An arginine stands out on the target surface, a long, positively charged side chain at a site otherwise rich in leucines. The target is the small subunit of 2,3-dimethylmalate dehydratase from Alphaproteobacteria, possibly just one domain of it, and the binder is a helical minibinder of 79 residues.

Target sequence: MSGIVWKFGNDINTDVLAPGIYIKEPIQVLATHCLESIDVDFANKVKVGDFVLAGENFGIGSSREQAAQVLKELGVAAVIAKSFGGIFYRNAFNLGLPAVVIKKESNIDAGDCIKLELETGRINNQTKGVEIFAEIVPDNLLGLIKTGGLLGQLEKLKNIPNREYQ

Starting binder: MSLVDEVLDLLYKMSDDNVEEFEVDFKKLVESYGVDPDKEELVDVLASGIATLFKALIGEGFSREDLREIFSEILREFL

Modelled complex:
């Protein structure tokens, strides 16, 4: 999967991702406020397949699954960070959103076009013509991603297919 | 009694105050069925996801029989 990188710093917390003042709004509305306190353009300009790159402690804070939900709603392909809050990490995988750890200094800048291979951890920076490697996502969690995550199936389950003869 | 029935029994005892107790008990239960130790991280993720999914589906009015079918599929696929 390939897309443009949106780069942020350390300690991107759950309230920055999914602001509490909008938490009761529909997910489509809440997502328009994702990260707006630090990048007013992110939610409006991010495209399906783009990546979020961050530092330490991405998604730290409350247990709100909306913090991962808004990124999935916006079509973010994966979050790449030095570390994740444990609750965010689990919520991300349960929503089919890969949370990928990269401990080394990356040669990735905002606006770079990258291709990520989850099975190998390979990141091809197409803008700079270099490759780097993130930590491999465990095979068992890759299986969960391929299904869209347990929570990612919830909307399908709530909206049982409408059939005229049933 | 099957694994899914025991999981449902744990889920129906769960409240907003004791989700951590469910997660611990779910891991113990899965371990007692001889699940591969290499799946420990997945089991942690599933415990959280199953608890949240249950609360959402109960709120939508799904019956225990509906939940049994849904959770049987989840457990069979991943465990």
């Amino acid at each position: 999967m390939s897309g443009i990188v949106w780069k942020f710093g350390n300690d991107i917390n759950t309230d920055v991702l999914a602001p509490g003042i909008y938490i009761k709004e529909p997910i489509q509305v809440l997502a328009t406020h994702c990260l707006e306190s630090i990048d007013v353009d992110f939610a409006n300009k991010v495209k399906v397949g783009d990546f979020v790159l961050a530092g330490e402690n991405f998604g730290i804070g409350s247990s709100r699954e909306q913090a991962a939900q808004v990124l999935k709603e916006l079509g973010v392909a994966a979050v790449i960070a030095k570390s994740f809050g444990g609750i965010f990490y689990r919520n991300a995988f349960n929503l089919g959103l890969p949370a990928v750890v990269i401990k080394k200094e990356s040669n990735i800048d905002a606006g770079d076009c990258i291709k990520l291979e989850l099975e190998t951890g390979r990141i091809n920076n197409q803008t700079k013509g270099v490759e780097i490697f993130a930590e491999i996502v465990p095979d068992n969690l890759l299986g969960l991603i391929k299904t869209g995550g347990l929570l990612g199936q919830l909307e399908k389950l709530k909206n049982i297919p409408n059939r005229e003869y049933q | 009694m099957s694994l899914v029935d025991e999981v449902l029994d744990l889920l129906y005892k769960m409240s907003d105050d004791n989700v951590e107790e469910f997660e611990v008990d779910f891991k113990k239960l899965v371990e007692s069925y001889g699940v591969d130790p290499d799946k420990e991280e997945l089991v942690d993720v599933l415990a959280s996801g199953i608890a949240t999914l249950f609360k959402a589906l109960i709120g939508e009015g799904f019956s225990r029989e509906d939940l049994r079918e849904i959770f049987s599929e989840i457990l069979r696929e991943f465990l």

That arginine is R90. The starting binder lays its third helix against it and along target leucines L141, L150, L151, L154 and L157, with its fourth helix alongside. Every structure and binding outcome here comes from computation, not measurement. Each trial applies its swaps to the best design so far.

## Trial 1: V45G and S48T

Problem: Would the V45G and S48T variant be expected to bind less well than the starting design?

Solution: Yes, far less well. In helix 3, binder V45 rests against target L141 and hydrogen-bonds through its backbone to target N94, while binder S48 lies against R90. After the swaps, the binder cannot be placed on the target with confidence. Glycine removes a hydrophobic side chain and can loosen a helix, which makes it a plausible culprit, though this trial cannot separate the swaps. Neither is kept.

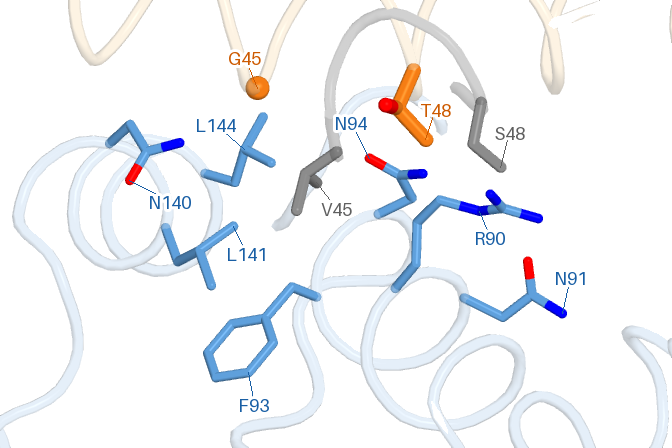
V45G and S48T near target R90, N94 and L141, with old side chains in gray, new ones in orange and target residues in blue. Each close-up shows one of several predicted models, with close polar atoms joined by dashes; some don't hold up in repeat predictions, and the text doesn't count them.

## Trial 2: Y33H and L42Y

Problem: Would Y33H and L42Y leave the binder holding the target any differently?

Solution: Yes, more strongly, by prediction. Binder L42, in helix 3, touches target N140, and the larger tyrosine also reaches L141. An aromatic ring with a polar tip seems suited to this meeting of asparagine and leucine. Elsewhere, binder L57 picks up target K158, binder D66 and E69 reach target P161, and binder A56 leaves target L154. Position 33, in helix 2, has no lasting contact either way, but may still contribute. Both swaps carry forward.

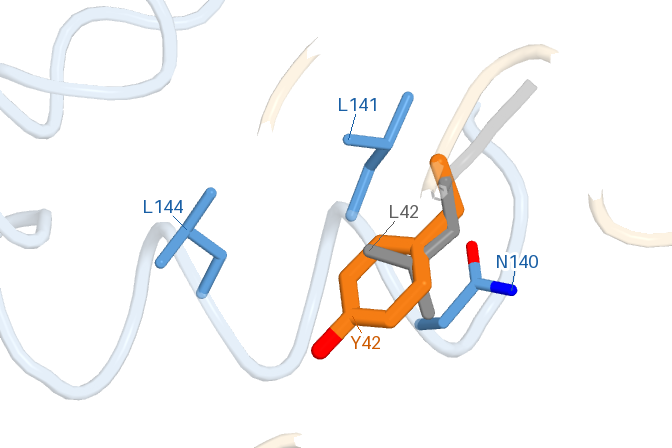
L42Y beside target N140, L141 and L144.

## Trial 3: S48T and F78N

Problem: Were the binder to carry S48T and F78N, how would it fare against the target?

Solution: Likely on par with the best design so far. Binder F78, in helix 4, covers target L144, T147 and L150, and asparagine trades that packing for a hydrogen bond to Q153. Binder T48 adds a hydrogen bond to R90, and packing shifts along the target's leucines. Gains and losses may cancel. Neither swap is kept.

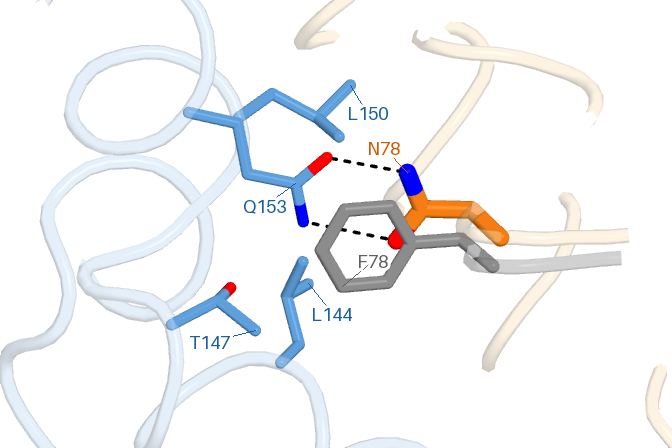
F78N among target L144, T147, L150 and Q153.

## Trial 4: I50L

Problem: Is I50L a gain, a loss or neutral for binding?

Solution: Neutral, as modelled. Binder I50, in helix 3, only grazes target L150, while leucine settles against it. The side chains are equal in size and similarly greasy, so moving the branch point probably changes little. I50 stays.

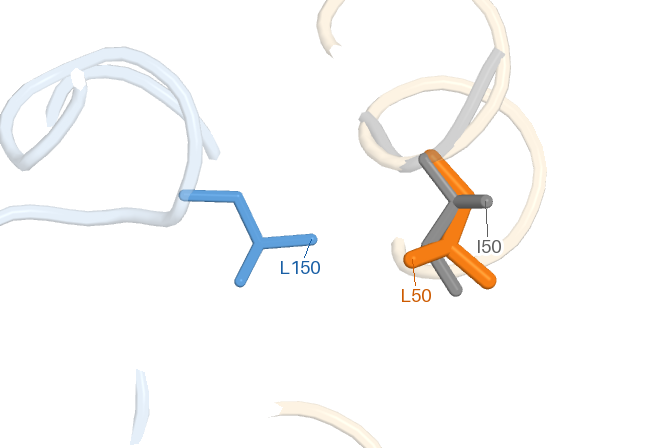
I50L next to target L150.

## Trial 5: L53G

Problem: What does L53G do to complex formation?

Solution: Complex formation is predicted to be favoured. Binder L53, in helix 3, presses on target L154 and L157, whereas glycine merely brushes L151 and L154. Other binder residues now make contact: I50 with target L150, I70 with K158 and F71 with L154. Some contacts lapse, including those of binder Y42 with target L141 and binder L57 with target L154.

The leucine may have been acting as a spacer, so that removing it lets the surrounding helices seat better. That would have to outweigh glycine's usual cost in a helix. L53G carries forward.

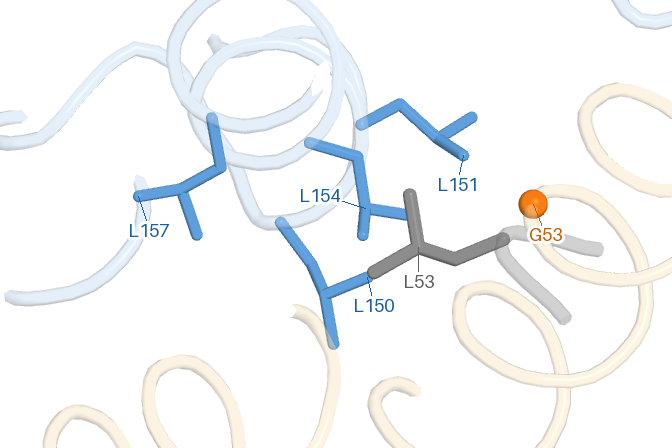
L53G facing target L150, L151, L154 and L157.

## Trial 6: A56R and D66E

Problem: Is predicted binding lower or higher after A56R and D66E?

Solution: Higher. Binder A56, in helix 3, has no lasting hold on the target, but arginine reaches out to form salt bridges with target E65 and E155. Binder L57 also regains target L154, although binder E60 now sits near the like charge of E155. Position 66, in helix 4, makes no stable contact with either side chain. A positive charge meeting acidic neighbours is the tempting explanation, but the swaps are tested only as a pair. Both carry forward.

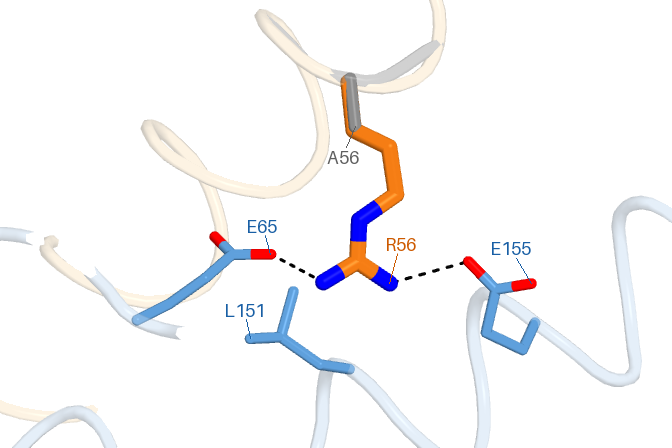
A56R with target E65, L151 and E155.

## Trial 7: L8F

Problem: Would the L8F variant bind less well than the best design so far?

Solution: Yes, it is predicted to bind less well. Binder position 8 lies in helix 1, and neither residue keeps contact with the target, so the interface offers no explanation. The bulkier ring might disturb the binder's own packing. L8 stays.

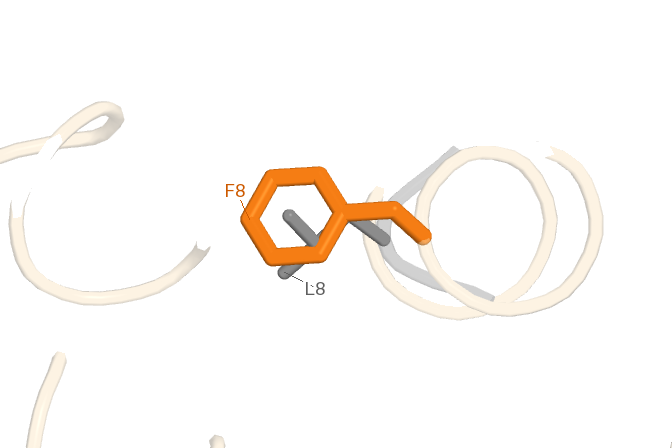
L8F, with no target residue close enough to draw.

## Trial 8: S15N

Problem: Would S15N make the design bind any differently?

Solution: No, essentially no differently in the prediction. Binder position 15 sits in a loop and engages the target with neither side chain. Serine and asparagine are both small, polar and common in loops, which fits the result. S15 stays.

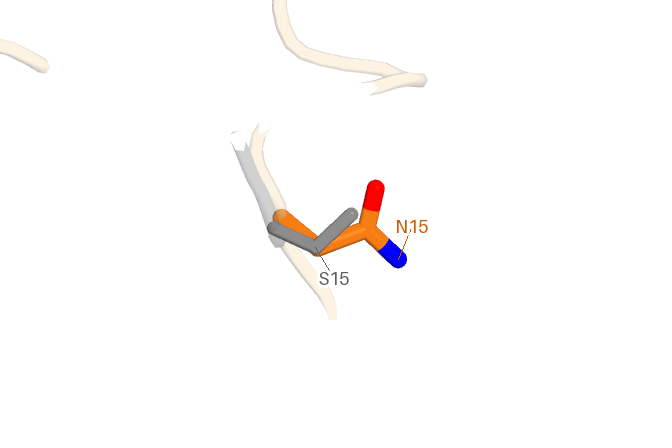
S15N, with no target residue near enough to appear.

## Trial 9: R56L and E69K

Problem: Were the binder to carry R56L and E69K, how would it fare?

Solution: Likely on par with the best design so far. Leucine at binder position 56 gives up the salt bridges to target E65 and E155 and only skims E65. In helix 4, binder E69 touches target Y165, and lysine adds N162. Binder E77 loses its hydrogen bond to target Q153, but binder E60 no longer crowds the like charge of E155.

Either these changes offset each other, or the salt bridges matter less than they appear to. Neither swap is kept.

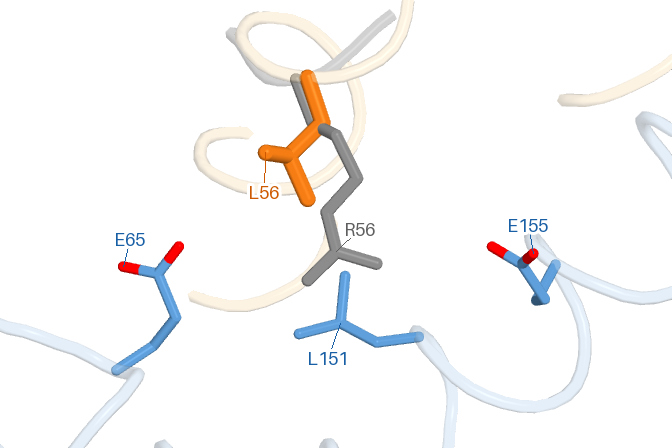
R56L near target E65, L151 and E155.

## Trial 10: S32K and F54M

Problem: Does the S32K and F54M variant count as a gain, a loss or neutral for binding?

Solution: A predicted loss. Neither binder position 32, in helix 2, nor 54, in helix 3, holds a target contact before or after, so the contacts leave this unexplained. Replacing a rigid ring with flexible methionine could weaken the support behind helix 3, but the lysine could also be responsible. Both are dropped.

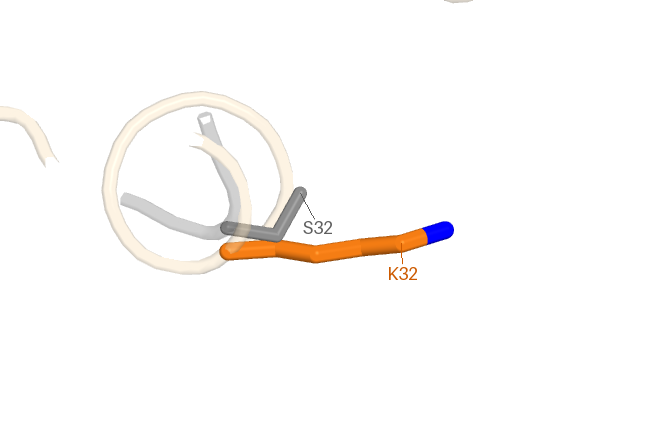
S32K, with no target residue within drawing range.

## Trial 11: S48T and I50L

Problem: What effect do S48T and I50L together have on complex formation?

Solution: They are predicted to leave it unaffected. Binder T48 stays against target R90, as serine does, and again adds a hydrogen bond. Binder position 50 meets target L150 as either isoleucine or leucine. A new hydrogen bond may bring little when both partners could otherwise bond to water. The best design so far is unchanged.

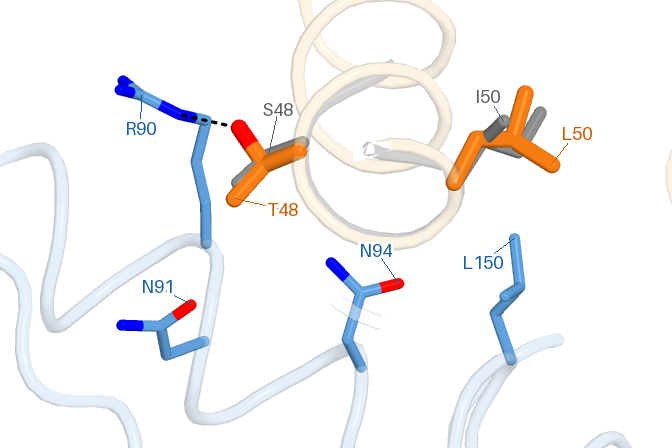
S48T and I50L with target R90, N91, N94 and L150.

## Trial 12: K28E and S48T

Problem: Is computed binding lower or higher after K28E and S48T?

Solution: Neither; it is essentially the same. The charge reversal at binder position 28, in helix 2, involves no persistent target contact, and T48 adds its familiar hydrogen bond to target R90. Neither is kept. S48T has now accompanied several different swaps without apparent harm, which points toward V45G as the trouble in trial 1.

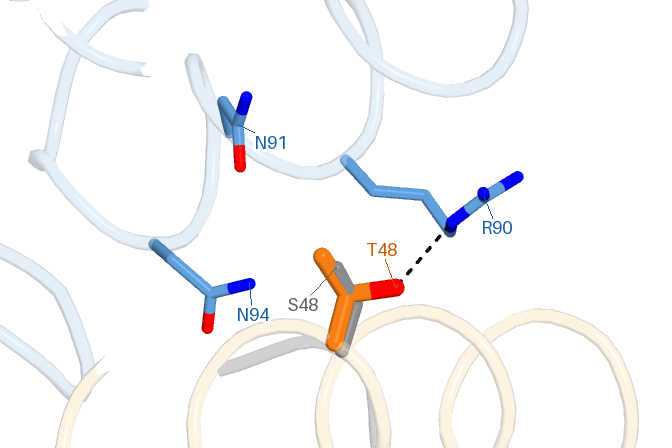
S48T beside target R90, N91 and N94.

## Trial 13: V45I and G53L

Problem: Would the V45I and G53L variant bind less well than the best design so far?

Solution: Yes, less well, as computed. Isoleucine at binder position 45 keeps valine's contacts with target R90, L141 and N94, and adds Y89 and F93. Leucine at 53 turns glycine's light touch into packing against target L150, L151, L154 and L157, and helix 4 reaches target P161. However, binder I50 leaves target L150, and binder R56 loses its salt bridge to E155.

More contact at the swapped positions need not mean a better overall fit. G53L undoes the gain of trial 5 and may account for the result, leaving the effect of V45I unknown. Both are dropped.

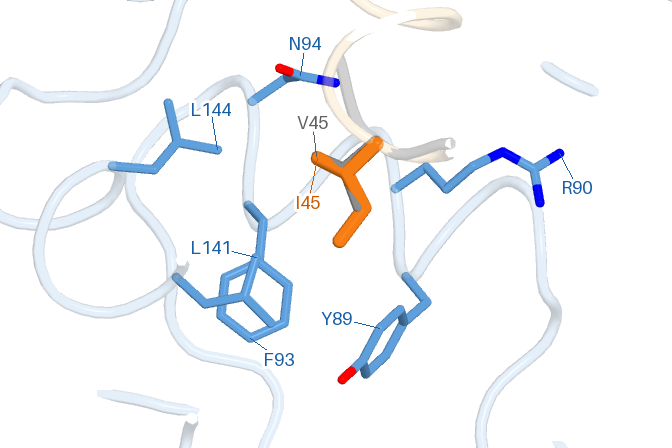
V45I among target Y89, R90, F93, N94 and L141.

## Trial 14: V45A and E69R

Problem: Would V45A and E69R leave the design binding any differently?

Solution: Yes, it is expected to bind more weakly. Alanine at binder position 45 keeps the backbone hydrogen bond to target N94 but loses valine's packing against R90 and L141. Nearby, binder E41 loses its hydrogen bond to target Y89. Arginine at binder position 69 exchanges contact with target Y165 for a hydrogen bond to the backbone of L157. Together with trial 1, this suggests that shrinking position 45 is costly, though neither trial isolates it. Neither swap is kept.

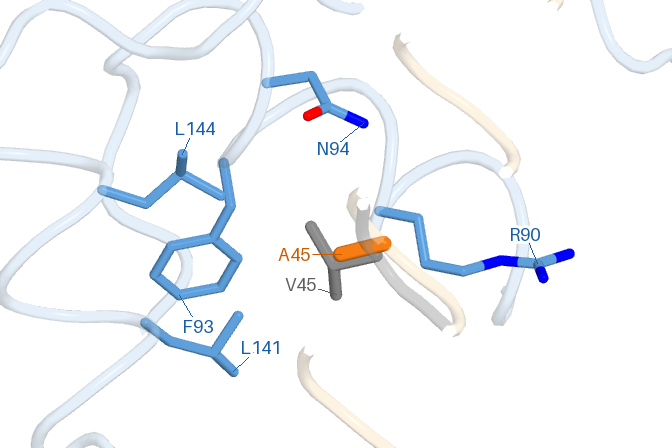
V45A near target R90, F93, N94 and L141.

## Trial 15: L46F and E73I

Problem: Were the binder to carry L46F and E73I, how would it fare against the target?

Solution: Likely worse than the best design so far. Binder L46, in helix 3, hardly reaches target L144 and L150, while phenylalanine sits against L150. In helix 4, isoleucine at 73 keeps glutamate's contact with target L157 and adds Y165. Binder Y42 gains target L144, but binder I50, L57 and I74 lose target L150, L154 and Q153, respectively. The new hydrophobic groups may displace neighbours that already fit. Both are dropped.

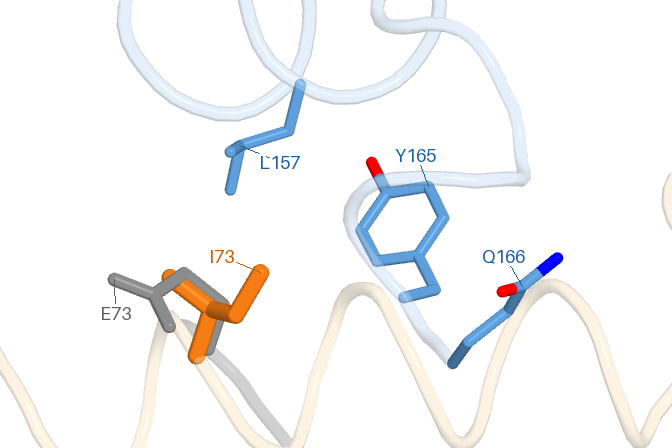
E73I beside target L157, Y165 and Q166.

## Trial 16: S48E and R56Y

Problem: Is the S48E and R56Y variant a gain, a loss or neutral for binding?

Solution: A loss, by prediction. Glutamate at binder position 48 keeps serine's contact with target R90 and adds a salt bridge. Tyrosine at 56 replaces the salt bridges to target E65 and E155 with packing against L154 and hydrogen bonds to E155 and K158. Binder F62 and E66 also reach target R163.

The contacts do not clearly explain the loss, especially as trial 9 removes R56 without a net penalty. The ring may fit poorly, or the glutamate may pay more to shed water than its salt bridge returns. Neither is kept.

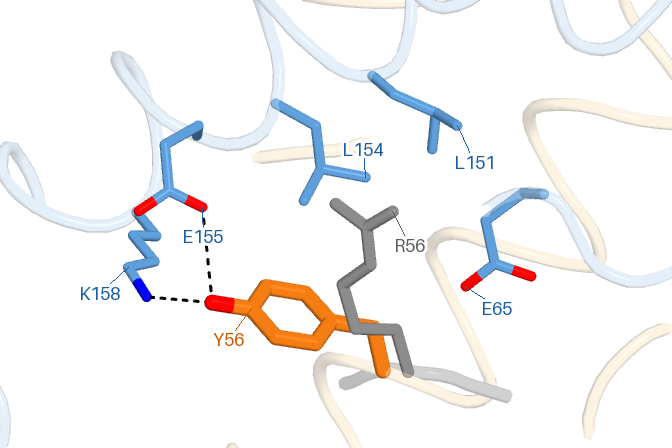
R56Y with target E65, L154, E155 and K158.

## What this target wants

The best design overall comes from trial 6 and carries Y33H, L42Y, L53G, A56R and D66E. It is predicted to bind far better than the start, with a confidently modelled interface.

Final binder: MSLVDEVLDLLYKMSDDNVEEFEVDFKKLVESHGVDPDKEEYVDVLASGIATGFKRLIGEGFSREELREIFSEILREFL

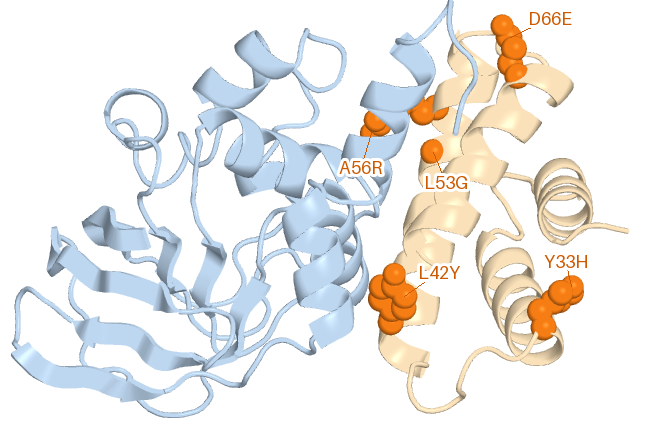
The final complex, with the target in pale blue, the binder in pale orange and side chains that differ from the start as orange spheres.

The predictions favour a hydrophobic face fitted to the target's leucines. Binder I50, T52 and L57 in helix 3, with I70, F71, I74 and F78 in helix 4, together cover target L144, L150, L151, L154 and L157. Within that face, position 53 does better as glycine than as leucine, the only improvement traced to a single swap.

Near the start of helix 3, they favour keeping valine at 45, with its side chain against target R90 and L141 and its backbone bonded to N94. Beside it, binder E41 hydrogen-bonds to target Y89 and binder Y42 rests on target N140. A small hydroxyl side chain at 48, serine or threonine, is enough opposite R90.

Charged residues complete the interface: binder R56 pairs with target E65 and E155, binder E60 with K158, and binder E77 with Q153. The case for R56 is suggestive, since leucine there does about as well when accompanied by E69K.

The predictions argue against shrinking position 45 or refilling 53 with leucine, and against the pairs L46F with E73I and S48E with R56Y, despite their new contacts. Swaps away from the interface also need care, as L8F and the S32K and F54M pair show. Above all, they favour judging a side chain by how well the whole surface fits around it.